Client: Which surface of the target, 8-oxo-dGTP diphosphatase, does this 75-residue minibinder cover?

The target is: MILVSAAIIRNTAGEILICQRGAGGSCAFLWEFPGGKQEAGETAADCLVRECREELGIEIDIVALIEQTSYTYPDNKIGLSFFAAQITGGVPQKSVHQEILWVRPAELLQYQFCPADTEIVGRLAQGE

The starting binder is: QEKMSDKDFEEALQYQLDELEEMIKNGSSIKILGQVYKIAQMLMAEFVKQGGKSKKAIEIYEKLKKEYEEAEKNQ

Predicted structure:
Amino acid sequence: MILVSAAIIRNTAGEILICQRGAGGSCAFLWEFPGGKQEAGETAADCLVRECREELGIEIDIVALIEQTSYTYPDNKIGLSFFAAQITGGVPQKSVHQEILWVRPAELLQYQFCPADTEIVGRLAQGE
Amino acid sequence: QEKMSDKDFEEALQYQLDELEEMIKNGSSIKILGQVYKIAQMLMAEFVKQGGKSKKAIEIYEKLKKEYEEAEKNQ
Repeated sequence: MILVSAAIIRNTAGEILICQRGAGGSCAFLWEFPGGKQEAGETAADCLVRECREELGIEIDIVALIEQTSYTYPDNKIGLSFFAAQITGGVPQKSVHQEILWVRPAELLQYQFCPADTEIVGRLAQGE
Repeated sequence: QEKMSDKDFEEALQYQLDELEEMIKNGSSIKILGQVYKIAQMLMAEFVKQGGKSKKAIEIYEKLKKEYEEAEKNQ
């Protein structure tokens, strides 16, 4: 099972950072939350700090685990951990993503997310 | 990852077509349908850029475009 960590990052206005994937695989150009695959020897938190630094050029603090779930694709199963996080340094920059946006939680349902994110998107849109 | 096979494009475009058709059936707003169409356009632009050859990918895209345009006219 592949382990993936994702960050739910809010700004002071309560908006959530979302990222549009570039080309690659069946989720090309779909929306997702910042994060990635956990590497050997990393904690989930280490993974998320590294990924946000690499992908967005930001430093983050992990606030809390929000949800753990799994998703089964035809060829594999992914374990997903979603963490509440705060930016402590930097401003999000596009580097690997097609686009990045700050969106209000109620507006999340207007975007097409990767299938694995459907449940957390619904919860966030409801104010959780 | 930037590299996608013809099969990858076919699958990604089929996913968008299926989503569009479900959203139309469920009465989704043209704004939401437009997000699907925008992603399909990005897929086709990348398909052309990478020298894609799949006629199936093109057919899926053309069907998606036709269905979006019909929905736009009716809303």

Consultant: It covers a glycine-rich loop around A23 and G24, a hydrophobic patch at F29 and L30, and the stretch from Q110 to P115. The binder meets these with an N-terminal loop and two helices. All structures and changes in binding here are predictions, not measurements. Each mutant is compared with the parent, the best design up to that point.

Client: Take the binder swaps M to F at position 4 and Y to V at position 15.

Consultant: M4, in the loop, rests on the target's A23, G24 and A28; Y15, in helix 1, lies against its L30 and P115. Predicted binding is greatly reduced, and no reliable bound arrangement emerges. A rigid ring may fit the target's loop poorly, or valine may be too short to replace tyrosine.

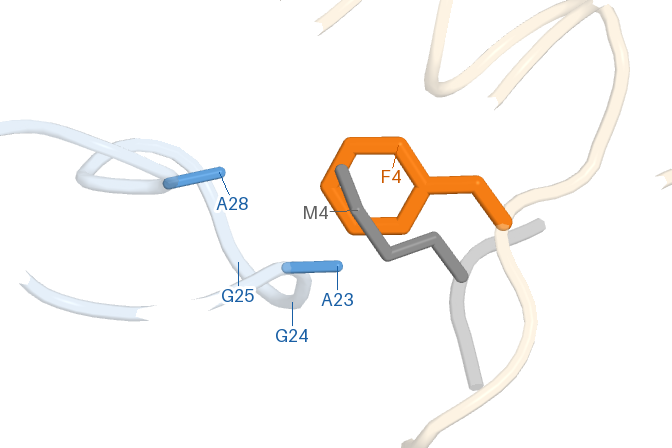
M to F at position 4 near target A23, G24 and A28, with the old side chain gray, the new one orange and target residues blue. In every panel, a dashed line is a polar contact in that particular model; the discussion ignores those that don't recur across predictions.

Client: What about M to R at position 4 with L to V at position 43?

Consultant: M4 covers the target's loop, while L43, in helix 2, touches the target's F29. This mutant scores far below the parent and cannot be placed with confidence. Burying a charge could be costly, as could shortening a hydrophobic contact.

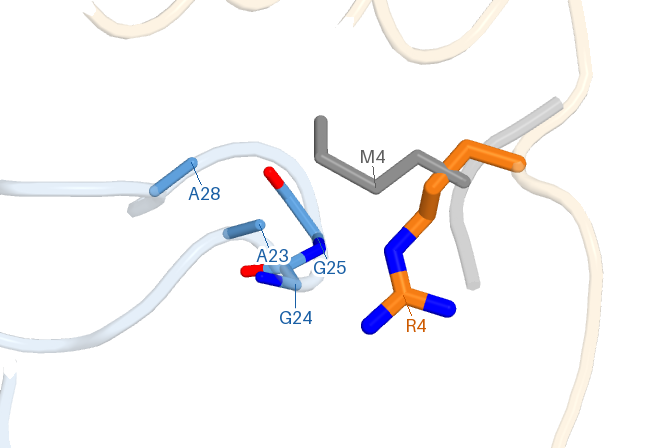
M to R at position 4, beside target A23, G24 and A28.

Client: And Y to M at position 15 with M to W at position 42?

Consultant: Y15 meets the target's L30 and P115, and M42 its Q20, F29 and Q98. Predicted affinity decreases sharply, leaving the binding geometry uncertain. Tryptophan may be too bulky, or the tyrosine ring may be missed.

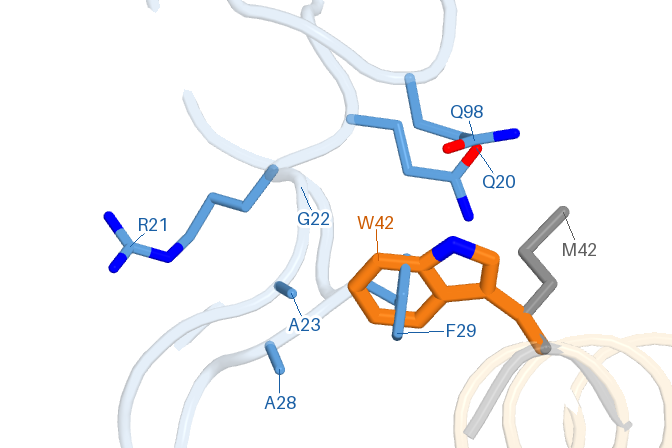
M to W at position 42, overlaid on the parent's pose, near target Q20, F29 and Q98.

Client: How about E to F at position 19 and M to L at position 42?

Consultant: E19, in helix 1, only grazes the target's Q112; M42 sits against its Q20, F29 and Q98. The mutant is a better predicted binder and becomes the parent. F19 lies against Q112, while L42 keeps F29 and Q98 but gives up Q20. The ring probably offers glutamine a broader packing surface, though either swap could be responsible.

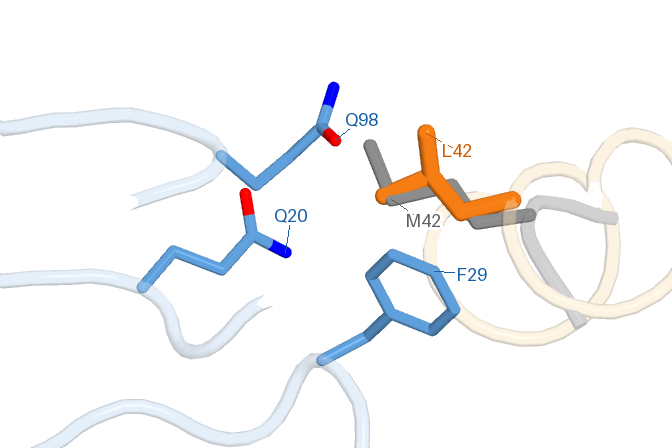
M to L at position 42, with target Q20, F29 and Q98.

Client: What of E to Q at position 2 and M to V at position 4?

Consultant: E2 brushes the target's A23 and G24, which M4 covers along with A28. The predicted effect is negative. Q2 settles against G24, but V4 hardly reaches it, and the binder's E46 loses the target's F29. Valine seems too short to span this loop.

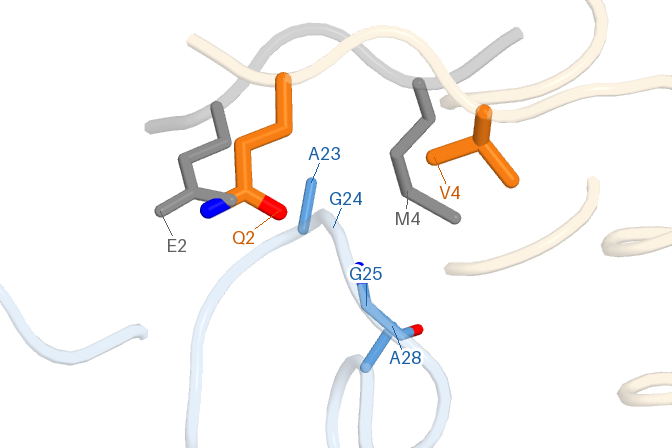
M to V at position 4 and E to Q at position 2, near target A23, G24 and A28.

Client: And M to P at position 4 with F to E at position 19?

Consultant: M4 lies on the target's loop and F19 on its Q112. The mutant scores far below the parent, with no dependable placement. Proline may distort the binder's loop, while glutamate presumably gives back the ring's packing.

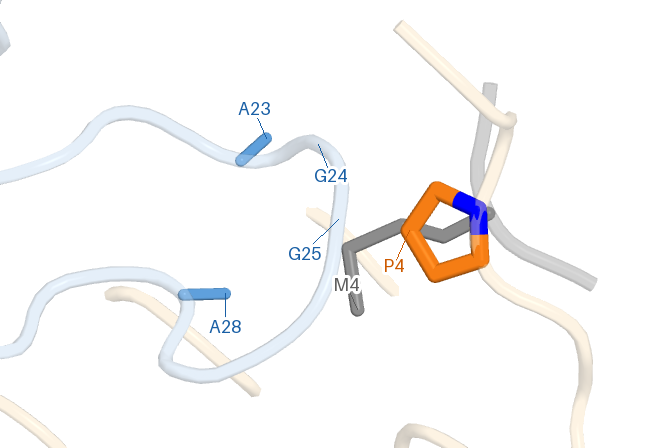
M to P at position 4, facing target A23, G24 and A28.

Client: Consider M to S at position 4 and K to Y at position 31.

Consultant: M4 spans the same loop, and K31, in helix 2, just reaches the target's Q110. Predicted binding is much reduced, and the complex is too uncertain to show contacts. Small, polar serine probably cannot replace methionine's packing, though the tyrosine may contribute.

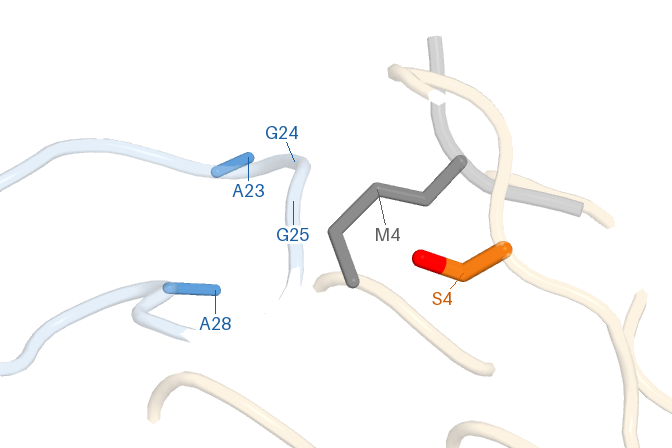
M to S at position 4, beside target A23, G24 and A28.

Client: What happens with Q to N at position 1 and D to E at position 8?

Consultant: Q1 touches the target's A23; D8, in helix 1, has no lasting target contact. Predicted affinity increases, and both swaps carry forward. N1 nestles against the target's G22 and A23 and hydrogen-bonds to the A23 backbone. The binder's E2 gains a backbone-to-backbone bond with A23, although its Q35 loses packing against the target's Y111. E8 stays out of contact, so the shorter amide at position 1 is the likelier cause.

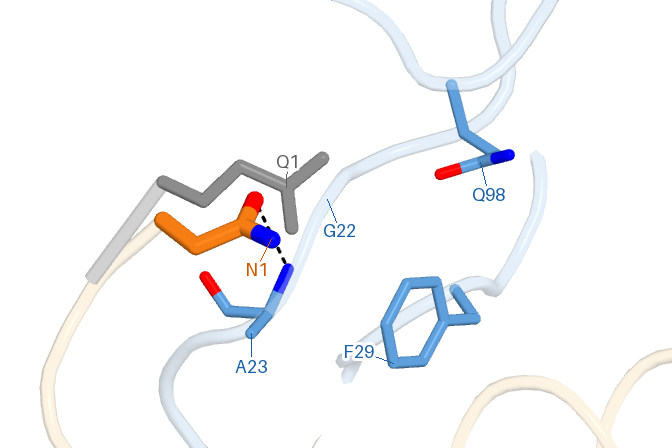
Q to N at position 1, with target G22 and A23.

Client: And F to Y at position 19 with E to M at position 46?

Consultant: F19 contacts the target's Q112, and E46, in helix 2, its A23 and F29. This is a poorer predicted binder. Y19 keeps Q112 and the binder's Q35 regains Y111, but M46 holds only A23, and the binder's E2 loses its A23 bond and G24 contact. A loosened hold on the target's loop may explain it.

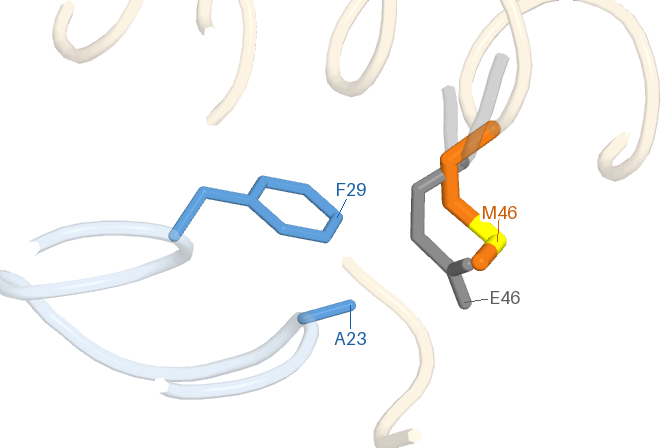
E to M at position 46, near target A23 and F29.

Client: How about N to V at position 1 and F to E at position 19?

Consultant: N1 touches the target's G22 and bonds to its A23; F19 rests on its Q112. The predicted effect is strongly negative. E19 still meets Q112, but V1 merely touches A23, and the hydrogen bonds from binder positions 1 and 2 are gone. Valine's side chain cannot hydrogen-bond, which probably matters alongside losing the ring.

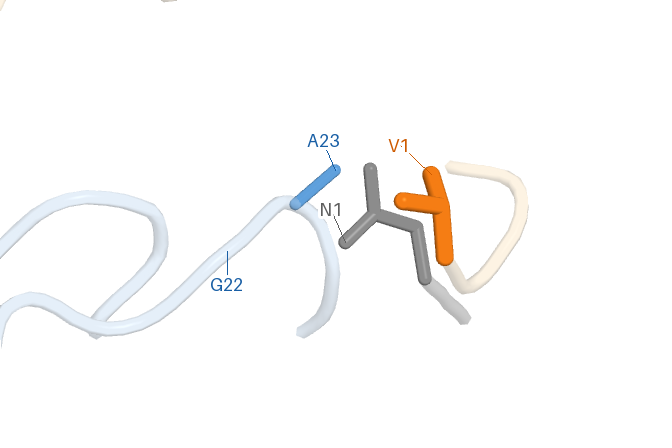
N to V at position 1, beside target G22 and A23.

Client: What about E to D at position 8 and Q to R at position 35?

Consultant: E8 makes no steady contact, and Q35, in helix 2, skims the target's Q110 and Y111. Predicted binding is essentially unchanged, so the parent stays. R35 lies against Y111 and hydrogen-bonds to Q110, while the binder's K31 loses its own bond to Q110. One bond apparently replaces another.

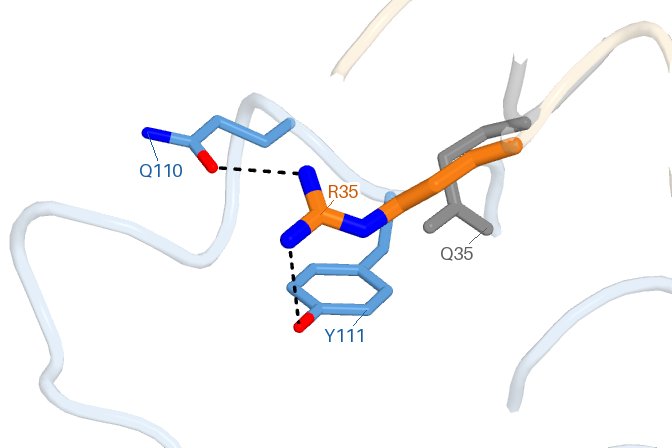
Q to R at position 35, with target Q110 and Y111.

Client: Take V to A at position 36 and I to L at position 39.

Consultant: Both are in helix 2. V36 grazes the target's Q112, and I39 lightly touches its Q20, A28, F29, L30 and Q112. Predicted affinity decreases steeply. A36 still grazes Q112 and L39 settles on F29 alone, while the binder's N1, E2 and K31 lose contacts with G22, G24 and Q110, respectively. Isoleucine's shape may help seat the whole binder.

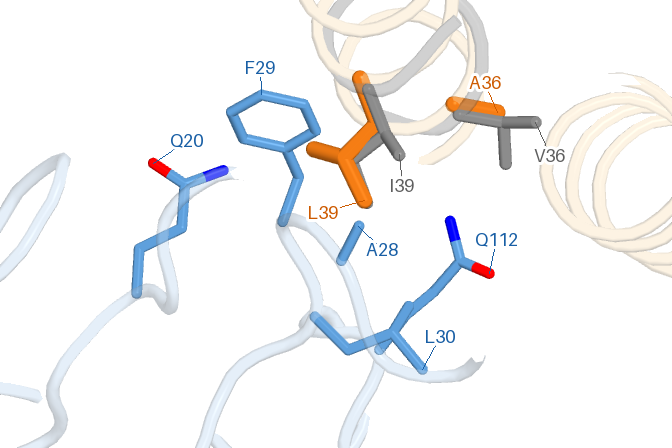
I to L at position 39 and V to A at position 36, near target F29, L30 and Q112.

Client: And Q to F at position 16 with L to I at position 43?

Consultant: Q16, in helix 1, hydrogen-bonds to the target's Q112, and L43 leans on its F29. The mutant is a far poorer predicted binder, with no trustworthy bound structure. Phenylalanine cannot supply that bond, and isoleucine's branching may suit F29 less well.

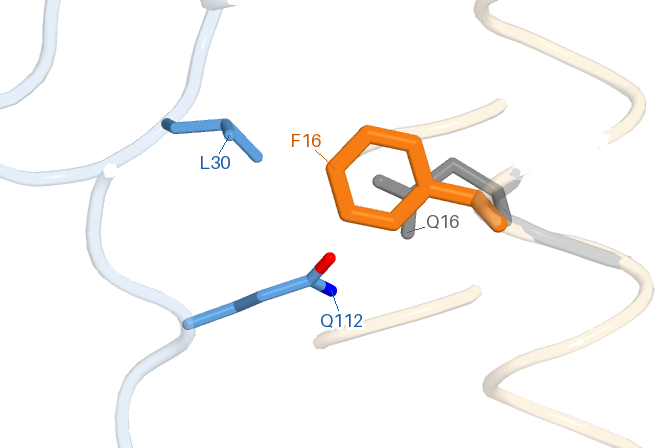
Q to F at position 16, overlaid on the parent's pose, near target L30 and Q112.

Client: What of N to F at position 1 with I to L at position 39?

Consultant: N1 holds the target's G22 and A23, and I39 brushes the area around its F29. Predicted binding is greatly reduced, and the binder's position is unresolved. Losing asparagine's hydrogen bond is a plausible cause, but leucine at 39 has now accompanied two large drops.

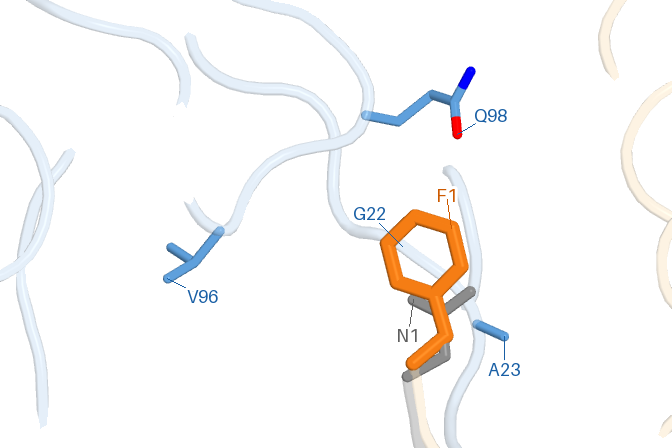
N to F at position 1, with target G22, A23, V96 and Q98.

Client: Consider Q to T at position 16 and L to F at position 42.

Consultant: Q16 bonds to the target's Q112, and L42 sits on its F29 and Q98. The mutant scores far below the parent. Both new residues keep those partners, and the binder's Y15 gains the target's P115, but the binder shifts and N1 loses G22 and A23 entirely. The larger ring may lever it away from the loop.

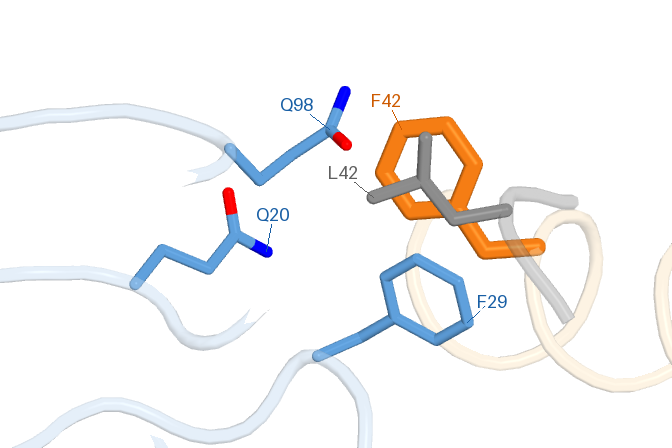
L to F at position 42, beside target Q20, F29 and Q98.

Client: How about E to Q at position 2 and K to L at position 3?

Consultant: E2 touches the target's G24 and bonds backbone to backbone with its A23; K3 has no stable contact. Predicted binding is greatly improved, making this the parent. Q2 keeps the backbone bond without touching G24, and L3 stays off the target. Farther away, the binder's I32 gains the target's Y111 and Q112, and Q35 gains Y111, though K31 loses its bond to Q110. The local contacts do not explain the gain; removing two charges may let the binder settle differently.

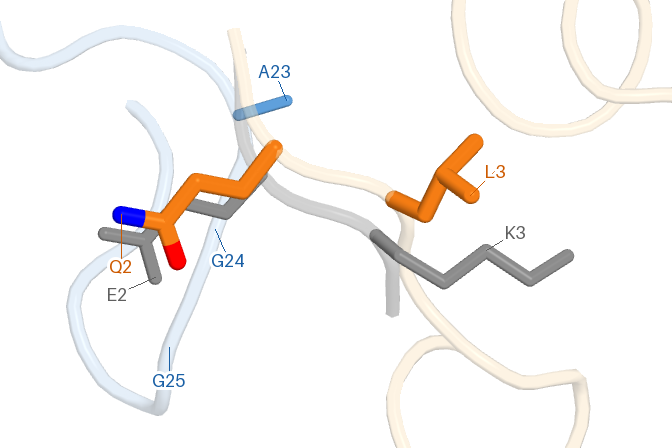
E to Q at position 2 and K to L at position 3, near target A23, G24 and G25.

Client: Which design is best overall?

Consultant: That one, which scores far above the start. It carries the new residues N1, Q2, L3, E8, F19 and L42, and its interface is confidently predicted.

Its sequence is: NQLMSDKEFEEALQYQLDFLEEMIKNGSSIKILGQVYKIAQLLMAEFVKQGGKSKKAIEIYEKLKKEYEEAEKNQ

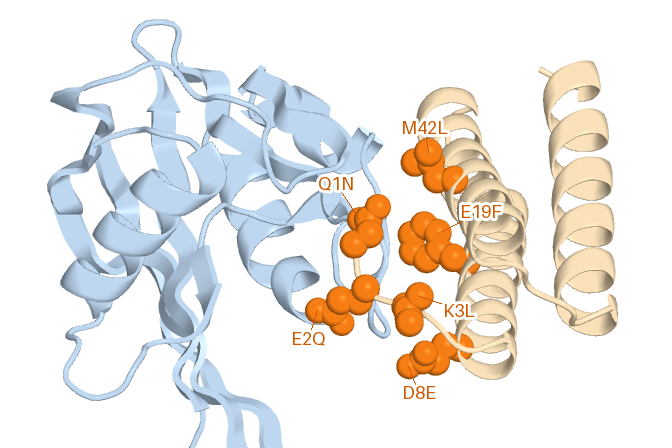
The final complex, with the target pale blue, the binder pale orange and side chains that differ from the start as orange spheres.

Client: So what does this target want from a binder?

Consultant: At the target's glycine-rich loop, where the backbone is accessible, the predictions favor hydrogen bonds from a short amide at binder position 1 and the backbone at 2, plus flexible methionine at 4. Around the target's F29, they favor aliphatic I39, L42 and L43, with E46 reaching across to A23. Along the target's Q110 to P115, they favor a hydrogen-bonding glutamine at 16, aromatic rings at 15 and 19, and packing from K31, I32 and Q35.

They argue against replacing M4, hydrophobic residues at 1, large rings at 16 or 42, glutamate at 19, and altered branching at 39 or 43. Because the swaps all come in pairs, each of these preferences remains an inference.